# Mutating an antibody Fv against a Bacillota anti-sigma factor antagonist

The target, an anti-sigma factor antagonist from Bacillota: MDIRSEKVGDVLVVRVSGELDLATAGEFRHRVDADLDRFGSRDVVIDFSELGFLDSSGLGALLGRYRRVAERGGRVAVSGCAPHVRRVLELSGVMRIIACHPSVREAVAAFGGDTSSASGGGVP

The starting heavy (HC) and light (LC) variable domains, each numbered sequentially: VH: EVQLVESGGGLVQPGGSLRLSCAASGFTYSSLEIHWVRQAPGKGLEWVAYISDDIDLIYYADSVKGRFTISADTSKNTAYLQMNSLRAEDTAVYYCARDFYVDDDIGWDLDYWGQGTLVTVSS VL: DIQMTQSPSSLSASVGDRVTITCRASQSIGYNLAWYQQKPGKAPKLLIYSVSTRASGVPSRFSGSRSGTDFTLTISSLQPEDFATYYCQQHLFMRLTFGQGTKVEIK

Predicted starting complex, target first:
Amino acid sequence: MDIRSEKVGDVLVVRVSGELDLATAGEFRHRVDADLDRFGSRDVVIDFSELGFLDSSGLGALLGRYRRVAERGGRVAVSGCAPHVRRVLELSGVMRIIACHPSVREAVAAFGGDTSSASGGGVP
Amino acid sequence: EVQLVESGGGLVQPGGSLRLSCAASGFTYSSLEIHWVRQAPGKGLEWVAYISDDIDLIYYADSVKGRFTISADTSKNTAYLQMNSLRAEDTAVYYCARDFYVDDDIGWDLDYWGQGTLVTVSS
Amino acid sequence: DIQMTQSPSSLSASVGDRVTITCRASQSIGYNLAWYQQKPGKAPKLLIYSVSTRASGVPSRFSGSRSGTDFTLTISSLQPEDFATYYCQQHLFMRLTFGQGTKVEIK
């Protein structure tokens, strides 16, 4: 598993590649928590575009990050899920509380505070 | 010390309703994360439902979906299982159990269990 | 649905025996498996989680292992207090499924 973080506007973007499972959940938890503090972000997008595997242990870690961010008044979204990863999120019902977007750009745009978003075209 | 105490079991007719309670104490964390697991007389364990109250996450087994509703009241540190449209096959001892918790993660393993409460569905 | 098939359904053994209980998953579940011990008239107790990690206070004679979709609970030297029914449990995709149980009787 490889984790890379950046700030896009006021949103922390965490890209995860490889597997998010029992063996990697601890590193994921530690890095996301540390980067939220380091970047001073309230909102986070977890980019799964390079994630090849997700199981219930990894999902437990994702939900733990959701809990922590929500407690601080922030929001969590995921992006770029491959079909098999998206299926895990759908079957688990997690998409009811964590939105899944096609891309990081769309996820960050969904967190925008601009209520003047245009019809159809939206803010990118 | 973690403690879970179930109550509300009893005898009910088919098609009837019953509400179970699971009172929790001794949790180090503020989140109420509870599973219901049932065991028919002389049979094995069957998972029924899960709630995480602070993030409003709820799951049901297919066998009870649409008939049972899990809920929580954190002010009373208590989870509930509302059972409607009860059937003979719902007869069981109902346990509540805590989800194993590490650093806010959901573990999906059940580390503390209550004593169980018996539900009998019989005409 | 993921099915968990335990074998044997029951066994009898003497104090000091090595006991092996097997649980087979109907599909790959990785390391998302736990073992529980249930004594008559009592609630289940978590014994092992993540295939091989003993829960707090569990004696070292209990161990777990995995080979593909086959999972094994081993009691290296059976004690009188180990008379119980044992269940495996998977949690892949948030759908918890238990095996049907294995009853261990001590002669």

Nothing was measured in the lab: a computer model predicted the structures and judged each mutation's effect.

## HC p.Ile55Thr

HC Ile55, in CDR-H2, rested against target Leu63, Tyr66 and Arg67. Replacing it with threonine reduced predicted binding, so the starting design was kept. Thr55 still reached Tyr66 and Arg67 but lost Leu63, and the target's Arg67 traded its hydrogen bond with HC Ser52 for one with HC Ser31. A smaller, more polar side chain probably covered this hydrophobic patch less well.

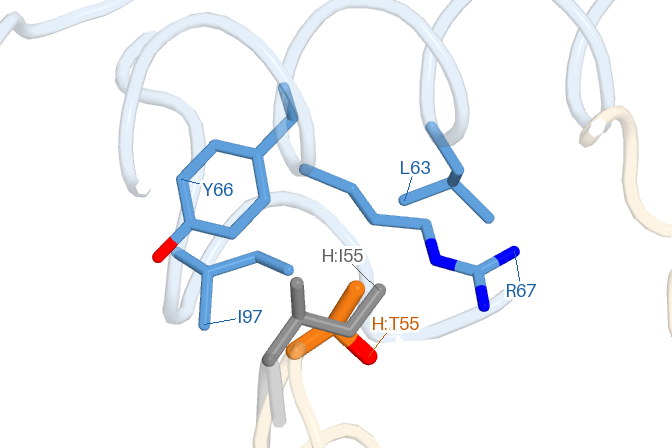
HC p.Ile55Thr with target Leu63, Tyr66, Arg67 and Ile97, showing the old side chain in gray, the new in orange and the target's residues in blue. The close-ups each come from a single predicted structure, whose polar contacts are dashed; a bond that most other predictions lack is treated as absent in the text.

## LC p.Phe93Ile

This candidate put isoleucine in place of LC Phe93, a CDR-L3 residue lying against target Val88. Predicted binding was essentially unchanged, and phenylalanine stayed. Ile93 lost Val88 and only grazed target Ser56, suggesting that the ring's contact contributed little.

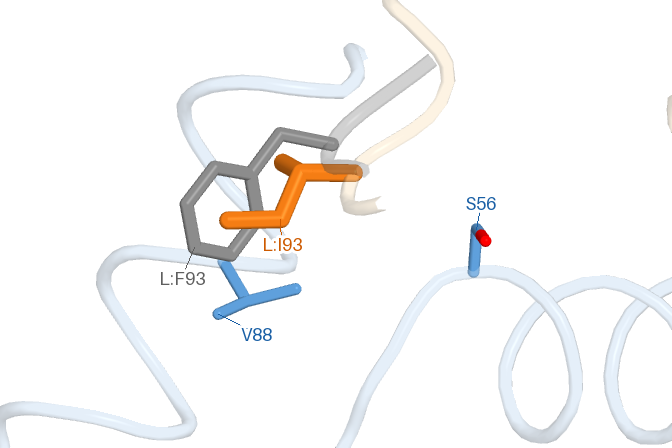
LC p.Phe93Ile with target Ser56 and Val88.

## LC p.His91Arg

LC His91, also in CDR-L3, hydrogen-bonded to target Ser56 through both backbone and side chain. Arginine left predicted binding about level and was not adopted. The backbone bond survived, while the side chain switched to target Ser57, apparently an even exchange.

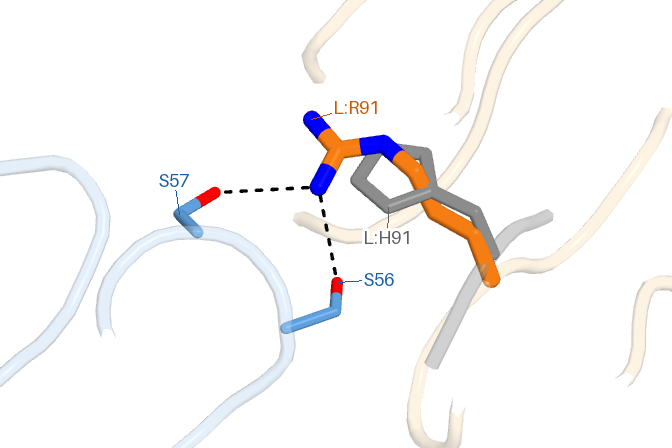
LC p.His91Arg with target Ser56 and Ser57.

## HC p.Trp108Asp

In CDR-H3, HC Trp108 lay against target Ser56 and Leu63 and donated a hydrogen bond to the Ser56 backbone. With aspartate there, predicted binding fell, and the candidate was dropped. Asp108 scarcely reached Ser56, and LC Met94 lost its contact with target Ser92. A short carboxylate can replace neither the indole's broad surface nor its hydrogen-bond donor, which likely explains the loss.

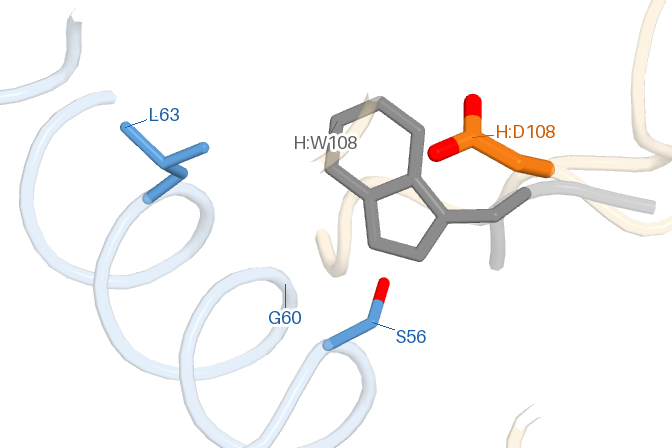
HC p.Trp108Asp with target Ser56, Gly60 and Leu63.

## HC p.Asp104Lys

This mutation reversed the charge of HC Asp104 in CDR-H3, which touched target Gly64 and Arg67, bonded to Arg67 through its backbone and formed a salt bridge with Arg68. Predicted binding held steady, so aspartate remained. Lys104 kept the backbone bond and paired with target Glu71 instead of Arg68. Because this helix offers both charges, one salt bridge may simply have replaced another.

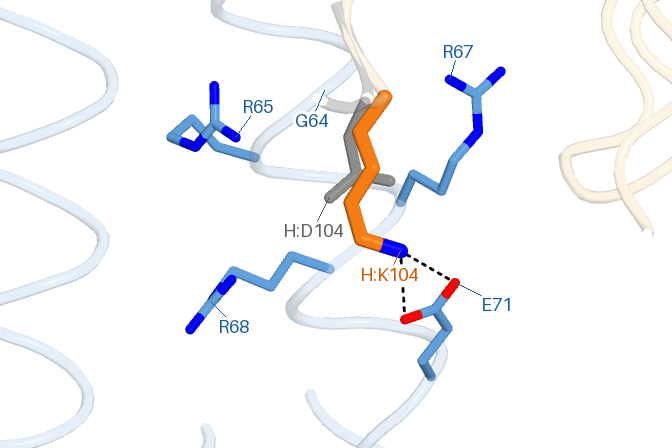
HC p.Asp104Lys with target Gly64, Arg65, Arg67, Arg68 and Glu71.

## LC p.Gly30Arg

LC Gly30, in CDR-L1, had no lasting contact with the target. Arginine here improved predicted binding, and this candidate became the best design so far. Arg30 formed salt bridges with target Glu19 and Asp21 and leaned on Phe53. The gain probably came from reaching an unused acidic loop without sacrificing an existing side chain. Elsewhere, HC Ile55 gained target Ile97, and HC Asp104 now sat near the like-charged target Glu71.

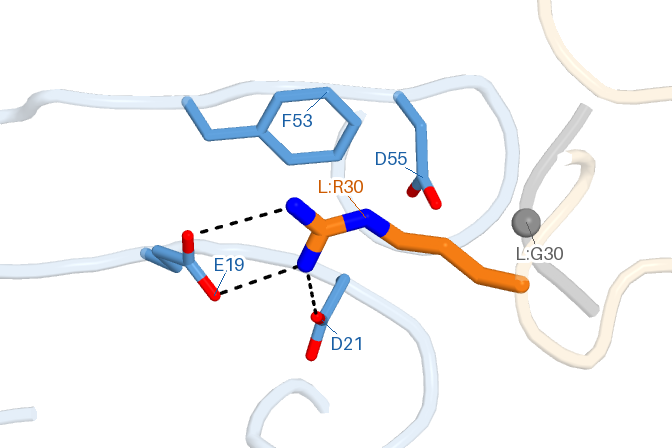
LC p.Gly30Arg with target Glu19, Asp21, Phe53 and Asp55.

## LC p.Met94Phe

On the Arg30 background, phenylalanine replaced LC Met94, which nestled against target Ser56, Leu59 and Ser92 from CDR-L3. There was no clear change in predicted binding, and methionine was retained. Phe94 kept those partners and added target Val88, while HC Trp108 lost target Leu63. The site seemed to accept either large hydrophobic side chain.

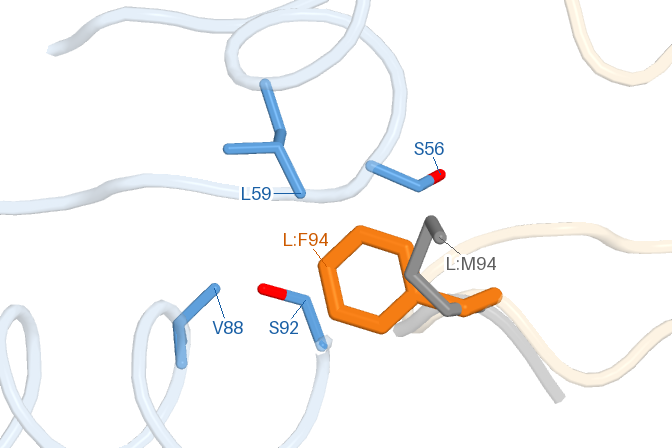
LC p.Met94Phe with target Ser56, Leu59, Val88 and Ser92.

## LC p.Met94Asn

The same methionine, with its contacts to target Ser56, Leu59 and Ser92, was next changed to asparagine. Predicted binding was reduced, and the mutation was discarded. Asn94 touched only Ser92. Taken with the phenylalanine result, this suggests that the position needs enough nonpolar bulk to reach Leu59.

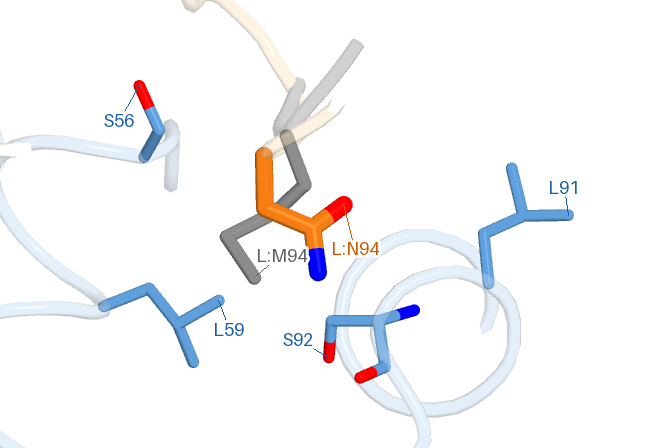
LC p.Met94Asn with target Ser56, Leu59, Leu91 and Ser92.

## HC p.Asp103Glu

HC Asp103, in CDR-H3, lay against target Arg29 in a salt bridge and bonded to target Arg65 through its backbone. Lengthening it to glutamate made no real difference to predicted binding, so aspartate stayed. Glu103 reproduced the same contacts, and the extra reach apparently offered nothing new.

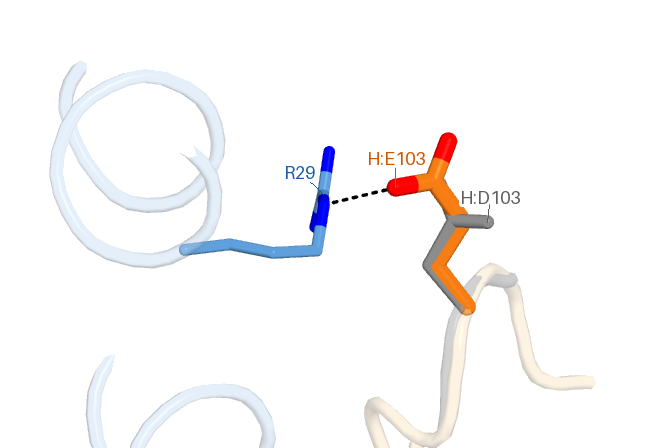
HC p.Asp103Glu with target Arg29.

## LC p.Asn32Tyr

Tyrosine was tried at LC Asn32, a CDR-L1 residue hydrogen-bonded to target Asp55 and Ser57. The candidate had lower predicted binding and was set aside. Tyr32 kept those bonds, added one to the backbone of target Leu22 and pressed against all three residues. In CDR-H3, however, HC Asp103 lost its packing on target Arg29 and its backbone bond to Arg65, and HC Asp104 left target Gly64. The bulky ring may have shifted the whole fit, so that local gains cost contacts farther away.

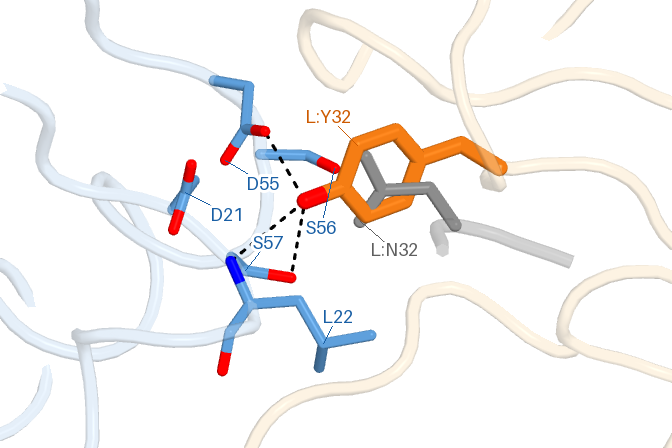
LC p.Asn32Tyr with target Asp21, Leu22, Asp55, Ser56 and Ser57.

## HC p.Asp54Arg

HC Asp54, in CDR-H2, sat against target Arg67 and formed a salt bridge with it. Switching to arginine reduced predicted binding, and aspartate was kept. Arg54 paired with target Glu71 but placed its positive charge beside Arg67. That repulsion plausibly outweighed the new pairing, even though HC Asp104 picked up a salt bridge to Arg67.

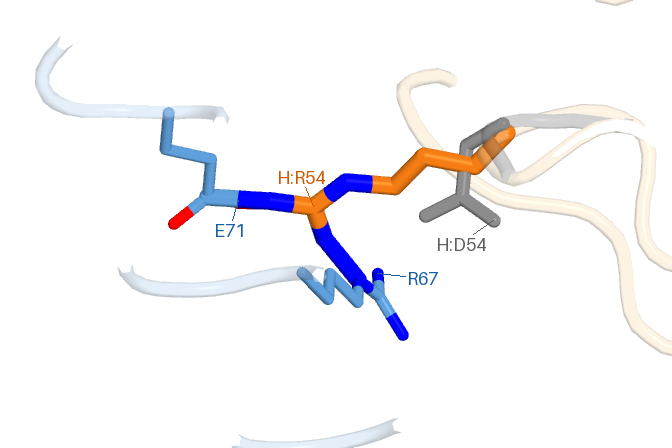
HC p.Asp54Arg with target Arg67 and Glu71.

## LC p.Leu92Arg

In the best design so far, LC Leu92 of CDR-L3 touched target Asp55, and its backbone hydrogen-bonded to target Ser56. Predicted binding dropped with arginine, which was not carried forward. Arg92 lay against target Phe53 and Asp55 without forming a salt bridge, and only the backbone-to-backbone bond with Ser56 persisted. HC Ile55 also lost target Ile97. The new charge may have disturbed a close fit without finding a partner.

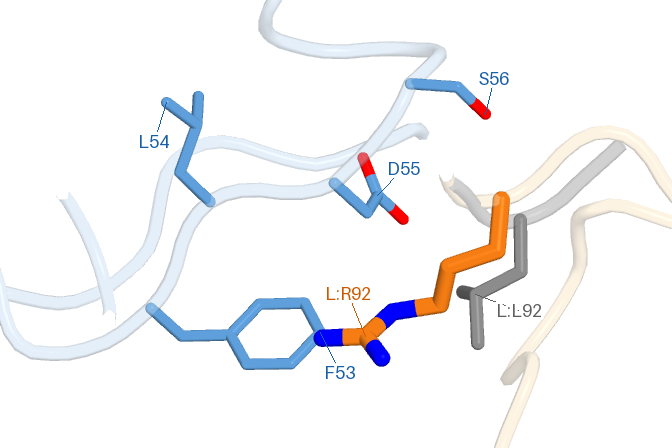
LC p.Leu92Arg with target Phe53, Leu54, Asp55 and Ser56.

## HC p.Asp104Glu

This candidate lengthened HC Asp104 to glutamate. On the Arg30 background, the aspartate touched target Gly64 and Arg67, kept its backbone bond to Arg67 and lay near Glu71, but no longer bridged to Arg68. Predicted binding improved, making this the best design so far. Glu104 formed salt bridges with target Arg65 and Arg68 and preserved the backbone bond, though it remained close to Glu71. The extra methylene probably let the acid reach both arginines, whereas the earlier lysine had only swapped partners.

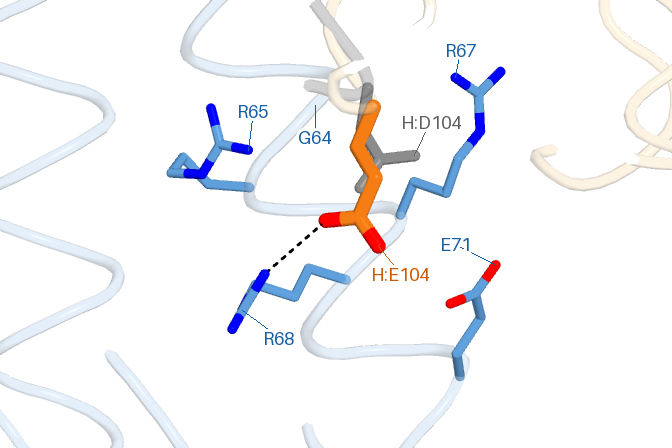
HC p.Asp104Glu with target Gly64, Arg65, Arg67, Arg68 and Glu71.

## LC p.Tyr31Asn

With Arg30 and Glu104 in place, asparagine replaced LC Tyr31, whose ring rested on target Leu22 from CDR-L1. This reduced predicted binding, so tyrosine stayed. Asn31 made no stable contact. Nearby, LC Arg30 lost its salt bridge to target Asp21, LC Asn32 its bond to target Ser57, and LC Leu92 a backbone bond to target Ser56. The ring likely helped position its neighbours as well as covering Leu22.

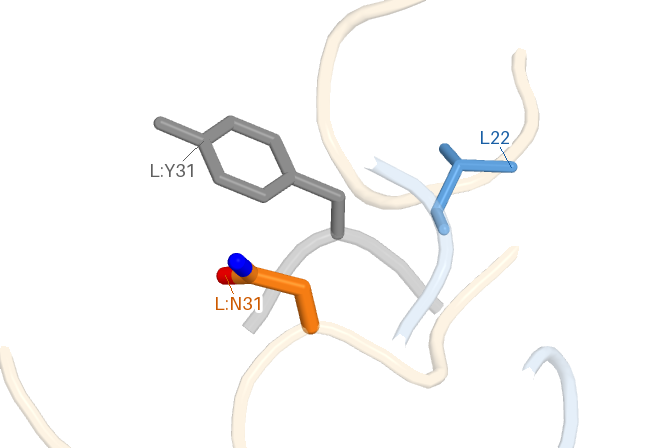
LC p.Tyr31Asn with target Leu22.

## The final design

The best design overall carried LC p.Gly30Arg and HC p.Asp104Glu. Its predicted binding was greatly improved over the start, and the modelled interface was moderately confident.

Its sequence: VH: EVQLVESGGGLVQPGGSLRLSCAASGFTYSSLEIHWVRQAPGKGLEWVAYISDDIDLIYYADSVKGRFTISADTSKNTAYLQMNSLRAEDTAVYYCARDFYVDEDIGWDLDYWGQGTLVTVSS VL: DIQMTQSPSSLSASVGDRVTITCRASQSIRYNLAWYQQKPGKAPKLLIYSVSTRASGVPSRFSGSRSGTDFTLTISSLQPEDFATYYCQQHLFMRLTFGQGTKVEIK

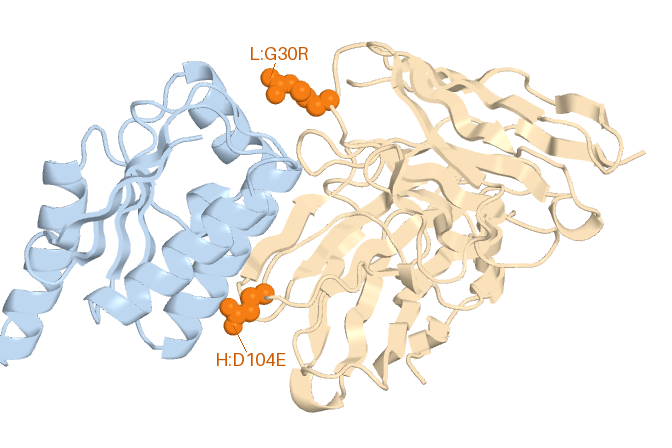
The final complex, with the target in pale blue, the binder in pale orange and the side chains that differ from the start as orange spheres.

## What this target wants from a binder

The predictions favored matching charges on two parts of the target. Its acidic Glu19 and Asp21 suited arginine at LC 30. Its basic Arg29, Arg65, Arg67 and Arg68 were met by acids at HC 33, 54 and 103 to 105, although HC 33 and 105 were never varied. Glutamate did best at HC 104, while either acid served at HC 103.

The models also favored nonpolar bulk: isoleucine at HC 55 against target Leu63 and Tyr66, tryptophan at HC 108 near target Ser56 and Gly60, methionine or phenylalanine at LC 94 against target Leu59, and tyrosine at LC 31 on target Leu22. Around target Asp55 to Ser57, they preferred a compact asparagine at LC 32 and leucine at LC 92 with its backbone bonds intact. LC 91 and 93 each tolerated the substitution tried.

The changes to avoid, by these predictions, were small polar replacements for the bulky residues, a positive charge at HC 54 beside target Arg67, and larger side chains at LC 32 or 92, where extra local contacts came with losses elsewhere.